Mutations in a nanobody against a DUF7417 domain-containing protein

A helix-borne tryptophan is the most distinctive residue of this site on the DUF7417 domain-containing protein from a Planctomycetaceae bacterium. Around it lie helical, strand and loop residues that mix hydrophobic and charged side chains. The structures and effects described here are all model predictions, and none has been checked by experiment.

Target sequence: MSSLSSASKSLMDQMIAFELGDLDEAETVSLFQQLIDDGTVWRLQGSYGRMAQQLIETGRCLLAPVSQRDYFGNVVPGRHDIEPGQPGTGQFVQEQQLSSDDLPFDPLS

Starting nanobody: QVQLVESGGGLAQAGGSLRLSCAASGRGSLLIIRAWFRQPPGKEREFVAAGSWYGDKTYYADSVKGRFTISRDNAKNTVYLQMNSLKPEDTAVYYCAADFAGDMIDESDYSYWGQGTQVTVSS

The predicted pose of the binder on its target:
């Protein structure tokens, strides 16, 4: 028996949960950041690549630290290989978080 | 939403040159693979040229190798096709295409397409 602290999900289990619609937003972002970082996302079926692209372009995920290759061998740039402030960079994520911080919704303030 | 807009088409003489541009608008898109296809009069659309993000992988149809050059300016989100030594057989509507990933020479792997620009090469 493994320890109680080892109840982590495998990457495969997380992918199954995503496909079943069982992940919340934070869990989805965490899964896709792992898949982006190891390059797996670009070699899976196209819905994964599309979701990763959407998460990168909305500032929810970063590109991997280093370049990756897709199934066809085409280079996907890493976050340090593109101009700061482009989708996939830390600067873009920070800018999107600041612009996506909603106006306070607190009717008592 | 991404839109691709081609420009630079028109009339050229055989042996002349044209430079096509394809700008992506709607911004925030990371279009890693970019390509040009063309549809000659009365023929099916055919691959012309494609390039990866850094231009480290480029592909050309045999009919245009050595005459056409694909390049890109990632800061402007624009891809170019420099067309030299034009021939009447190059007459076609030229389409740019883009996607995040896929087989660069397979038109079915491209989700984003421009409306096309006419290139006419007279003898």
């Amino acid at each position: 028996m493994s320890s109680l602290s080892s109840a982590s999900k495998s990457l495969m289990d997380q992918m199954i949960a995503f496909e079943l619609g069982d992940l919340d937003e934070a869990e989805t972002v965490s899964l896709f950041q792992q898949l982006i970082d190891d390059g797996t996302v670009w070699r899976l079926q196209g819905s994964y690549g599309r979701m990763a692209q959407q998460l990168i372009e909305t500032g929810r995920c970063l590109l991997a630290p280093v370049s990756q290759r897709d199934y066809f061998g085409n280079v996907v740039p890493g976050r340090h290989d593109i101009e700061p402030g482009q989708p996939g960079t830390g600067q873009f994520v920070q800018e999107q978080q600041l612009s996506s911080d909603d106006l306070p919704f607190d009717p008592l303030s | 939403q991404v839109q691709l807009v081609e420009s630079g088409g028109g009339l050229a003489q055989a042996g002349g040159s044209l430079r096509l541009s394809c700008a992506a608008s709607g911004r925030g898109s990371l279009l890693i693979i970019r390509a040009w296809f063309r549809q000659p009069p009365g023929k099916e659309r055919e691959f012309v040229a494609a390039g990866s993000w850094y231009g480290d992988k480029t592909y050309y149809a045999d009919s245009v190798k050595g005459r056409f050059t694909i390049s890109r300016d990632n800061a402007k989100n624009t891809v170019y096709l420099q067309m030299n030594s034009l021939k009447p057989e190059d007459t076609a509507v030229y389409y740019c295409a883009a996607d995040f990933a896929g087989d660069m020479i397979d038109e079915s792997d491209y989700s984003y397409w421009g409306q096309g620009t006419q290139v006419t090469v007279s003898s």

Numbering runs sequentially along each chain and follows no antibody scheme. All mutations are in the nanobody, and each variant is compared with the parent, the best design up to that point. At the start, the nanobody's CDR1 lies by target Glu57, Leu63 and Pro77, its CDR2 by Val75 and Ile82, and its CDR3 by Trp42, Gln53, Phe72 and Asn74.

Should leucine 30 to glutamate, aspartate 56 to asparagine and phenylalanine 100 to isoleucine be made together, recognition of the target is predicted to deteriorate sharply. In the parent, Leu30 of CDR1 touches target Leu63, Asp56 of CDR2 only grazes Val75, and Phe100 of CDR3 rests against Trp42 and Gln53. The variant cannot be placed reliably. A new negative charge near target Glu57 and the lost ring are both plausible causes.

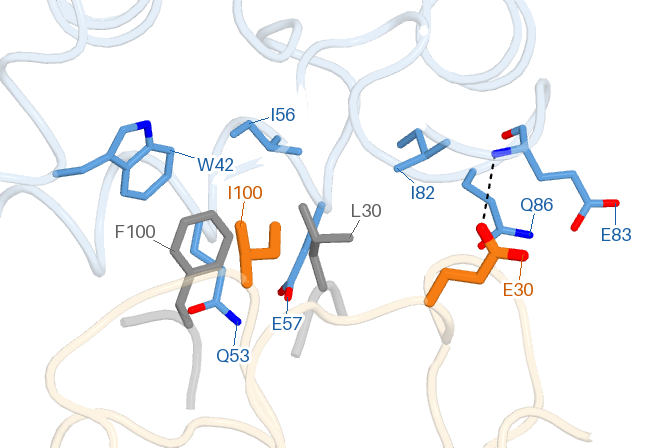
Phenylalanine 100 to isoleucine and leucine 30 to glutamate near target Trp42, Gln53 and Glu57, with old side chains gray, new ones orange and target residues blue. Only one of the repeated predictions is pictured each time, with dashes for its possible hydrogen bonds; a bond that most other predictions lack is treated as absent in the text.

A quick pass on glycine 28 to phenylalanine, phenylalanine 100 to glycine and serine 111 to tryptophan suggests a large loss of predicted binding. The parent's Gly28 hardly reaches target Glu57 and Pro87, and its Ser111 has no lasting contact. No dependable pose emerges. Glycine at 100 leaves nothing to cover target Trp42, although either bulky addition could also interfere.

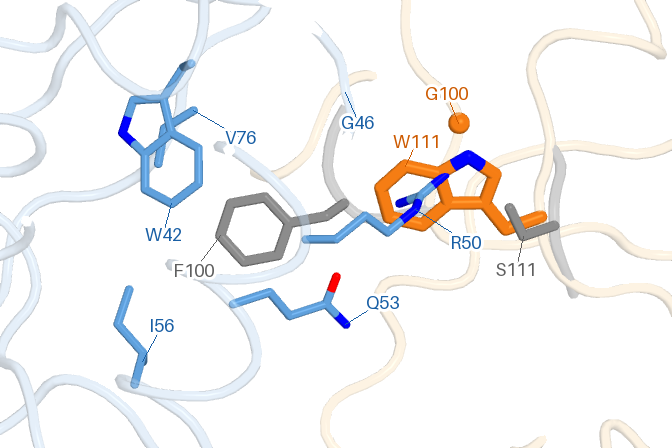
Phenylalanine 100 to glycine and serine 111 to tryptophan near target Trp42, Arg50 and Gln53, with the variant laid onto the parent's pose.

Introduced alone, phenylalanine 100 to leucine is a predicted setback for binding. The parent's ring lies against target Trp42 and Gln53, whereas the variant's position on the target is uncertain. Leucine is still hydrophobic, so this parent may depend on the size or flat face of the ring.

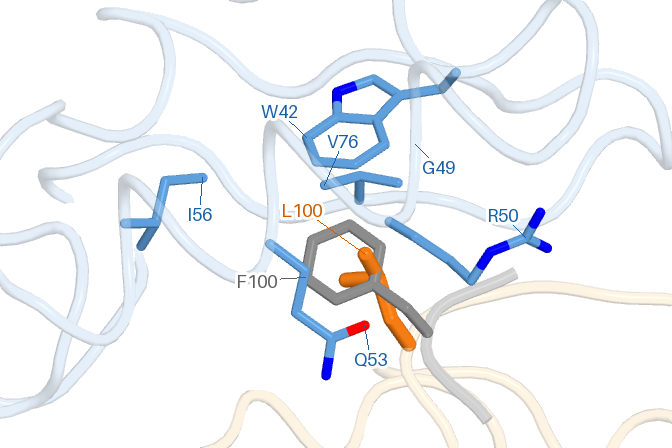
Phenylalanine 100 to leucine beside target Trp42, Gly49 and Gln53.

The variant with glycine 55 to aspartate is predicted to associate far more readily than the parent. Gly55 in CDR2 has no stable contact, but aspartate forms a salt bridge with target Arg69, hydrogen bonds to the Val75 backbone and leans against that valine. Nearby, the nanobody's Tyr54 picks up target Ile82 while its Trp53 lets go of Pro77 and Ile82. Pairing with the arginine probably helps seat CDR2 along the strand. This variant becomes the parent.

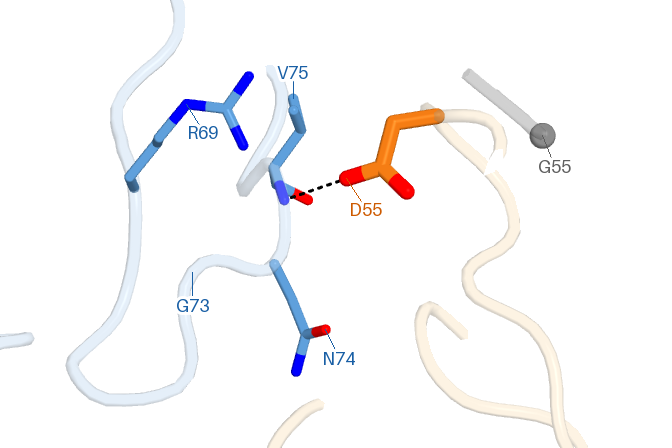
Glycine 55 to aspartate beside target Arg69, Asn74 and Val75.

Should phenylalanine 100 to leucine be made in this new parent, modelled recognition deteriorates. Leucine keeps target Trp42 and Gln53 and touches Gly49, but it loses the ring's contact with Ile56. The smaller side chain appears to cover this helical surface less fully, and the mutation is not kept.

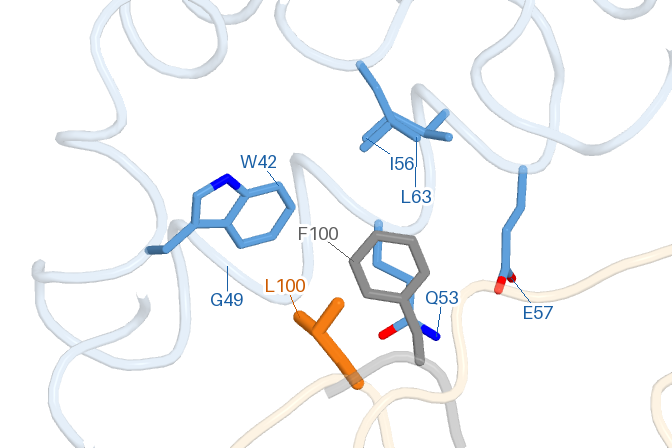
Phenylalanine 100 to leucine among target Trp42, Gly49, Gln53 and Ile56.

On a quick pass, serine 29 to asparagine seems to hurt predicted binding. The CDR1 serine hydrogen bonds to target Glu57, while asparagine lies against Gln86 and bonds to the Pro87 backbone. The nanobody's Arg27 and Leu30 gain contacts, but its Asp55 loses the bond to the target's Val75 backbone. The gains in CDR1 may come at the expense of the fit of CDR2.

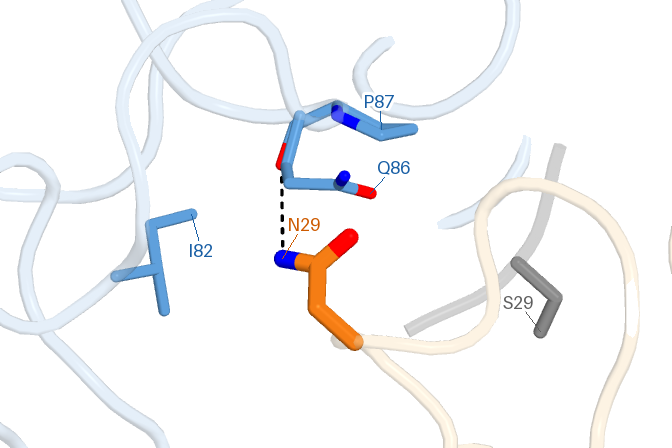
Serine 29 to asparagine near target Ile82, Gln86 and Pro87, with the parent laid onto the new pose.

Introduced into CDR1, leucine 30 to threonine is a setback for computed binding. In this parent the leucine sits against target Pro77 and Ile82. Threonine instead touches Pro87 and hydrogen bonds to Glu57, which loses its bond to the nanobody's Ser29. The polar contact merely changes hands, and the loss of hydrophobic bulk is the likely cost.

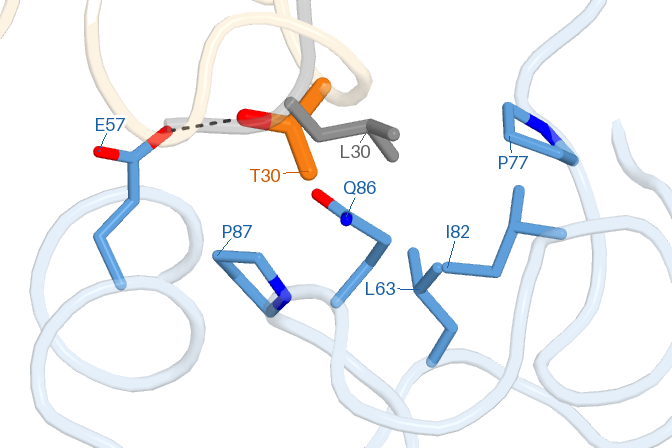
Leucine 30 to threonine among target Glu57, Pro77, Ile82 and Pro87.

With tyrosine 54 to isoleucine, the nanobody is expected to associate less readily than the parent. The CDR2 tyrosine spans target Val75, Pro77 and Ile82, and isoleucine falls short of Ile82. CDR3 gains some contacts, but the nanobody's Ser29 and Asp55 lose their hydrogen bonds to target Glu57 and Val75. A broad ring seems to suit this patch better than a branched chain.

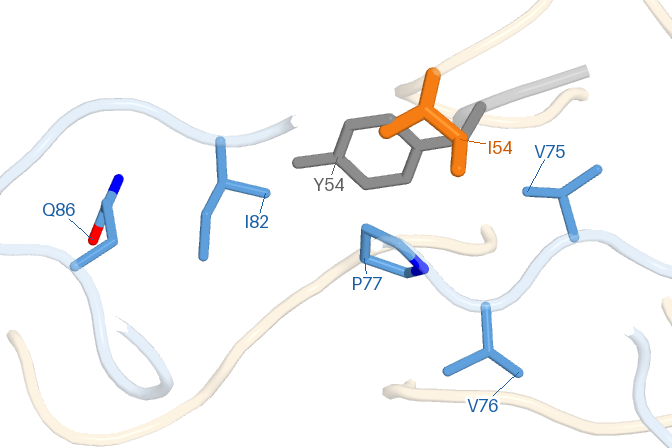
Tyrosine 54 to isoleucine beside target Val75, Pro77 and Ile82.

Should arginine 27 to phenylalanine, isoleucine 32 to threonine and aspartate 55 to isoleucine be combined, predicted recognition deteriorates greatly. The mutations remove the salt bridges from Arg27 to target Glu95 and from Asp55 to target Arg69, and put a polar group where Ile32 meets target Val76 and Pro77. The model finds no convincing placement. Losing the aspartate probably contributes, given its earlier effect, but the causes cannot be separated.

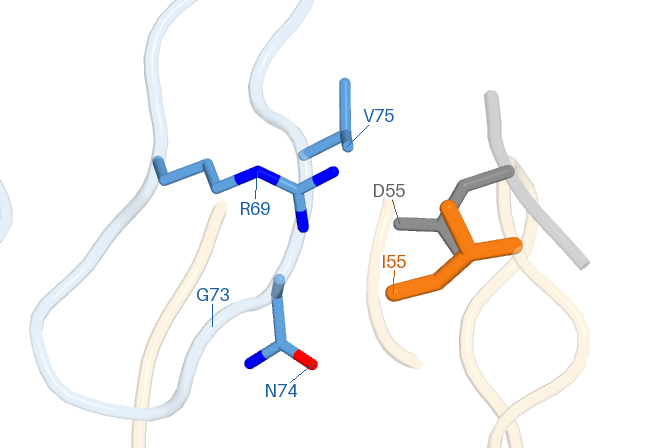
Aspartate 55 to isoleucine beside target Arg69, Asn74 and Val75.

A quick pass on glycine 28 to threonine indicates that it helps predicted binding. Glycine only brushes target Glu57 and Pro87, whereas the threonine's backbone hydrogen bonds to Gln86, as does that of the nanobody's Gly26. Its Arg27 settles against target Pro87 and Phe92, and its Ser29 releases Glu57. Because the new bonds come from the backbone, threonine may work by restricting the shape of CDR1. The mutation is carried forward.

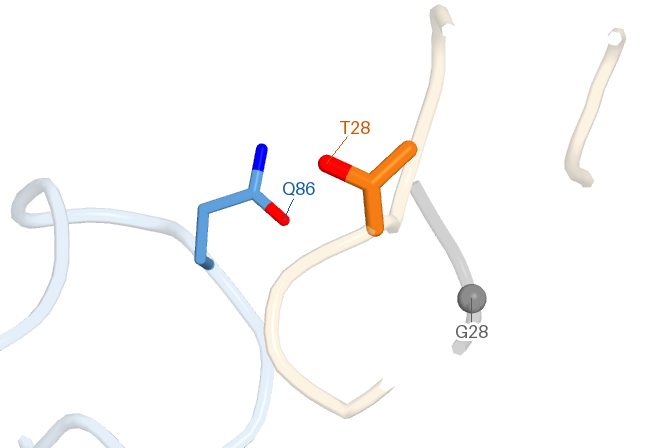
Glycine 28 to threonine beside target Gln86, with the parent laid onto the new pose.

Introduced together, tyrosine 54 to phenylalanine, aspartate 99 to threonine and phenylalanine 100 to leucine are a predicted improvement for binding. Phe54 keeps target Val75 and Pro77 and trades Ile82 for Asp81. Position 99 in CDR3 exchanges a salt bridge with target Arg50 for a hydrogen bond to Gln53. Leu100 holds Trp42 and Gln53 and touches Val76 in place of Gly49, while the neighbouring Ala101 also reaches target Trp42. Leucine at 100 is unfavorable alone in earlier parents, so its effect may depend on its surroundings, or the other mutations may outweigh it. All three pass into the parent.

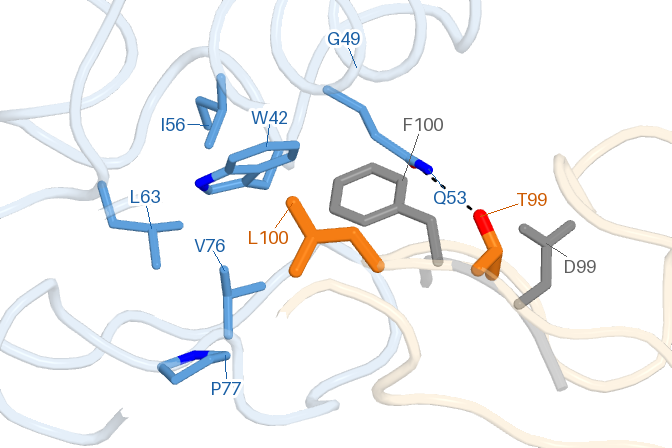
Phenylalanine 100 to leucine and aspartate 99 to threonine near target Trp42, Gln53 and Val76.

The variant carrying isoleucine 33 to histidine and phenylalanine 54 to histidine is modelled to associate less readily than the parent. His33 in CDR1 touches target Asn74 as isoleucine does. His54 keeps Val75 and Pro77 but loses Asp81, and the nanobody's Ala101 parts from target Asp70. A smaller, more polar ring may suit the valine and proline poorly, though His33 could equally be responsible.

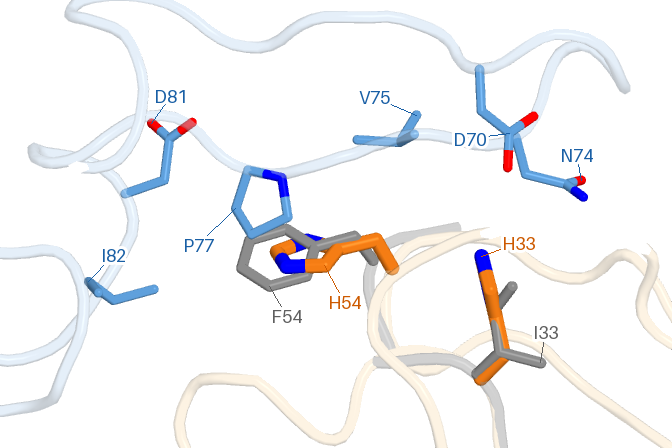
Phenylalanine 54 to histidine and isoleucine 33 to histidine near target Asn74, Val75, Pro77 and Asp81.

Should isoleucine 32 to valine and alanine 101 to phenylalanine be made, recognition is predicted to improve. Valine preserves the CDR1 contact with target Pro77. In CDR3, phenylalanine keeps alanine's contacts with target Trp42 and Asp70 and extends to Gly49 and Arg50, while the nanobody's Thr99 loses its bond to Gln53. A glycine in a helix leaves room for a ring, and tryptophan and arginine are good partners for one. That makes Phe101 the likelier contributor, although it is not tested alone. Both mutations are kept.

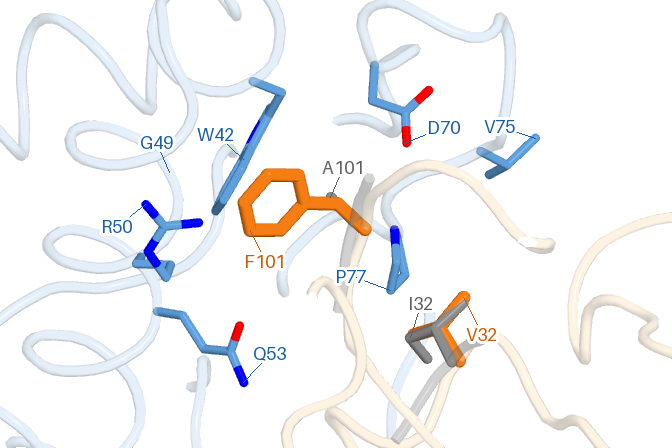
Alanine 101 to phenylalanine and isoleucine 32 to valine near target Trp42, Gly49, Arg50 and Pro77.

On a quick pass, phenylalanine 54 to tryptophan seems neutral for predicted binding. The larger ring retains target Val75 and Pro77 and adds Asp81 and Ile82, and the nanobody's Asp55 regains contact with Val75. The extra contact brings no clear gain, which suggests that phenylalanine already covers what matters here. The parent stays as it is.

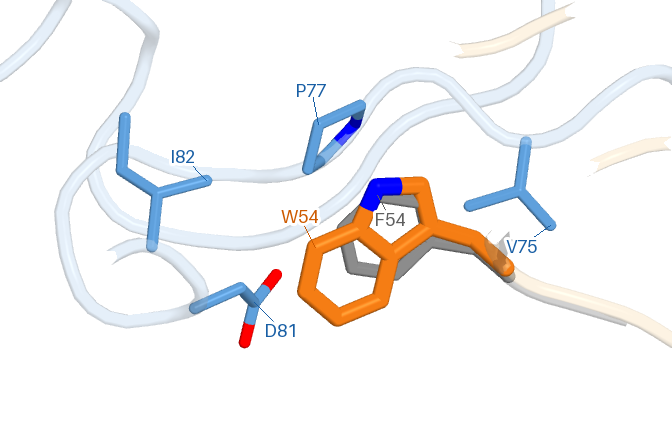
Phenylalanine 54 to tryptophan beside target Val75, Pro77, Asp81 and Ile82.

Introduced as a set, glycine 26 to tyrosine, leucine 100 to phenylalanine and glycine 102 to histidine are a large predicted setback. In the parent, Gly26 skims target Gln86, Leu100 meets Trp42, Gln53 and Val76, and the Gly102 backbone hydrogen bonds to Asp70 and Asn74. The variant has no trustworthy pose. A side chain at 102 could disturb that close backbone approach, or a ring at 100 could crowd Phe101, but neither idea is tested separately.

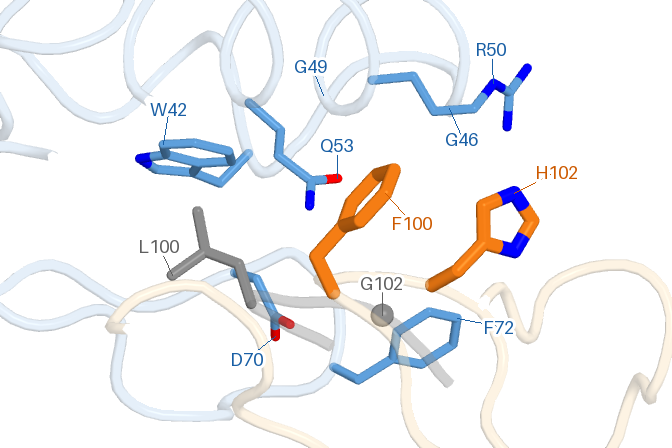
Leucine 100 to phenylalanine and glycine 102 to histidine near target Trp42, Gln53, Asp70 and Phe72.

With leucine 30 to lysine, the nanobody is predicted to associate far less readily than the parent. Leucine now nestles against target Ile56, Glu57 and Pro87, and with lysine the model cannot settle on a placement. Although Glu57 offers an opposite charge, the spot appears too hydrophobic to accommodate a charged group.

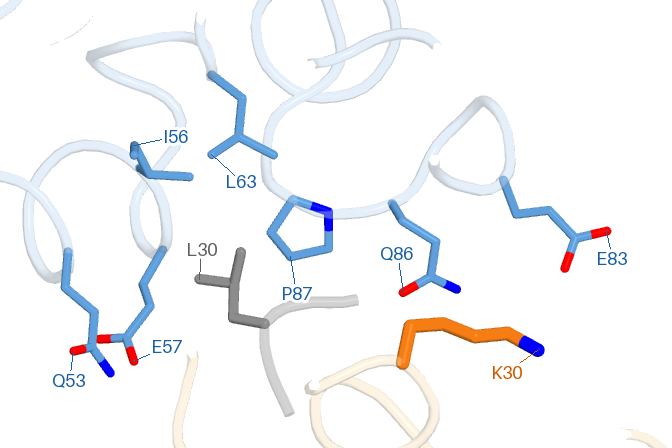
Leucine 30 to lysine near target Ile56, Glu57 and Pro87, with the variant laid onto the parent's pose.

Should lysine 57 to arginine be made in CDR2, predicted recognition continues about unaltered. Both side chains place a positive charge near target Arg69. Arginine also lies against Gly73 and hydrogen bonds to Asn74 and to the backbone of Phe72 and Gly73. These contacts do not translate into a gain, for no evident reason, and the lysine remains.

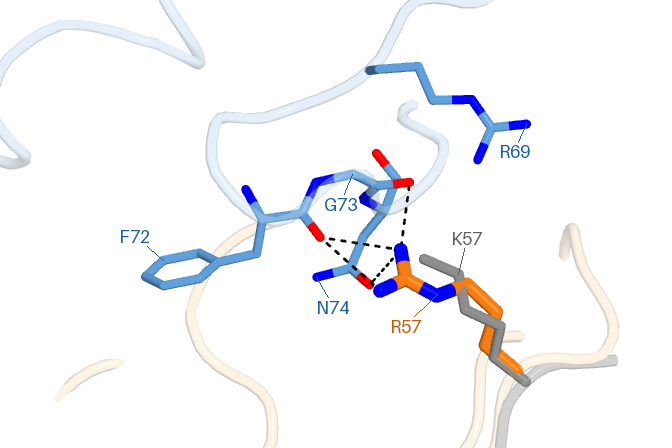
Lysine 57 to arginine beside target Arg69, Phe72, Gly73 and Asn74.

A quick pass on leucine 30 to isoleucine with lysine 57 to glutamate finds the pair roughly neutral for computed binding. Ile30 keeps target Glu57 and Pro87 and swaps Ile56 for Ile82. Glu57 of the nanobody removes the like charge near target Arg69 but makes no lasting contact. Both positions may be tolerant of these changes, or their effects may cancel. Neither mutation is adopted.

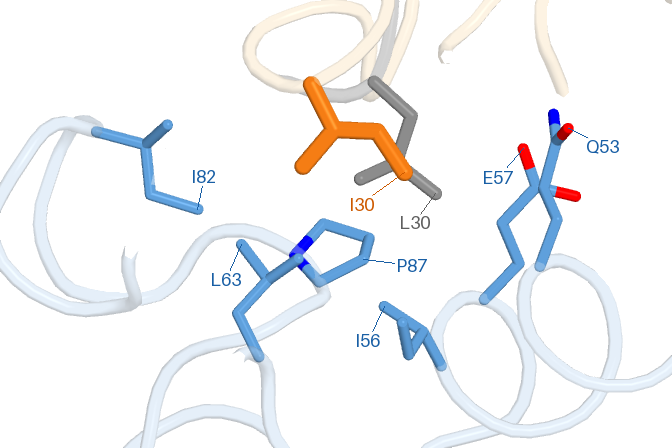
Leucine 30 to isoleucine among target Ile56, Glu57, Ile82 and Pro87.

Introduced into the same parent, leucine 30 to alanine is a predicted setback for binding. Alanine touches only target Ile82, giving up Ile56, Glu57 and Pro87, and the nanobody's Ser29 shifts its hydrogen bond from the Pro87 backbone to that of Glu83. As with threonine, the side chain seems too small to fill the space. The leucine stays.

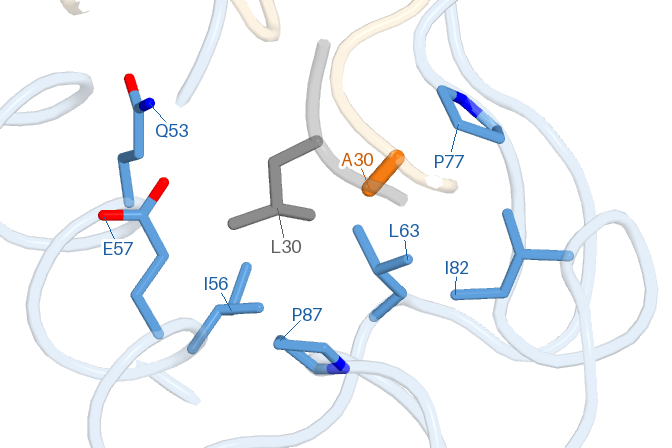
Leucine 30 to alanine among target Ile56, Glu57, Ile82 and Pro87.

The best design overall is the variant that introduces Val32 and Phe101, and it also carries Thr28, Phe54, Asp55, Thr99 and Leu100. It is predicted to bind far better than the starting nanobody, and its interface is modelled with confidence.

Final nanobody: QVQLVESGGGLAQAGGSLRLSCAASGRTSLLVIRAWFRQPPGKEREFVAAGSWFDDKTYYADSVKGRFTISRDNAKNTVYLQMNSLKPEDTAVYYCAATLFGDMIDESDYSYWGQGTQVTVSS

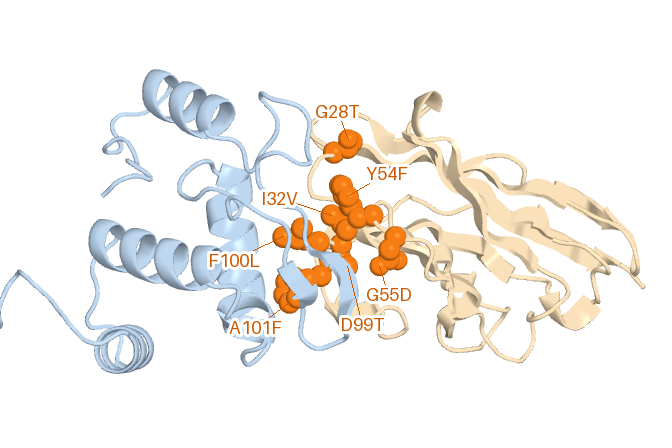
The whole final complex, with the target pale blue, the nanobody pale orange and the side chains that differ from the start as orange spheres.

The predictions favor hydrophobic cover over target Trp42 and its helical neighbours, supplied here by Leu100 and Phe101 of CDR3, with Gly102 bringing the backbone close to target Asp70 and Asn74. In CDR1, they favor a large aliphatic side chain at 30, against target Ile56, Glu57 and Pro87, and threonine over glycine at 28, where the backbone meets target Gln86. In CDR2, they favor a large aromatic ring at 54, over target Val75 and Pro77, and aspartate at 55. That aspartate gives the largest predicted gain from a single mutation, although its salt bridge to target Arg69 is not among the final model's contacts.

The predictions argue against charged or small side chains at nanobody position 30, asparagine at 29, isoleucine at 54, and shrinking Phe100 with no accompanying change. Added contacts alone are a poor guide, since neither tryptophan at 54 nor arginine at 57 improves predicted binding.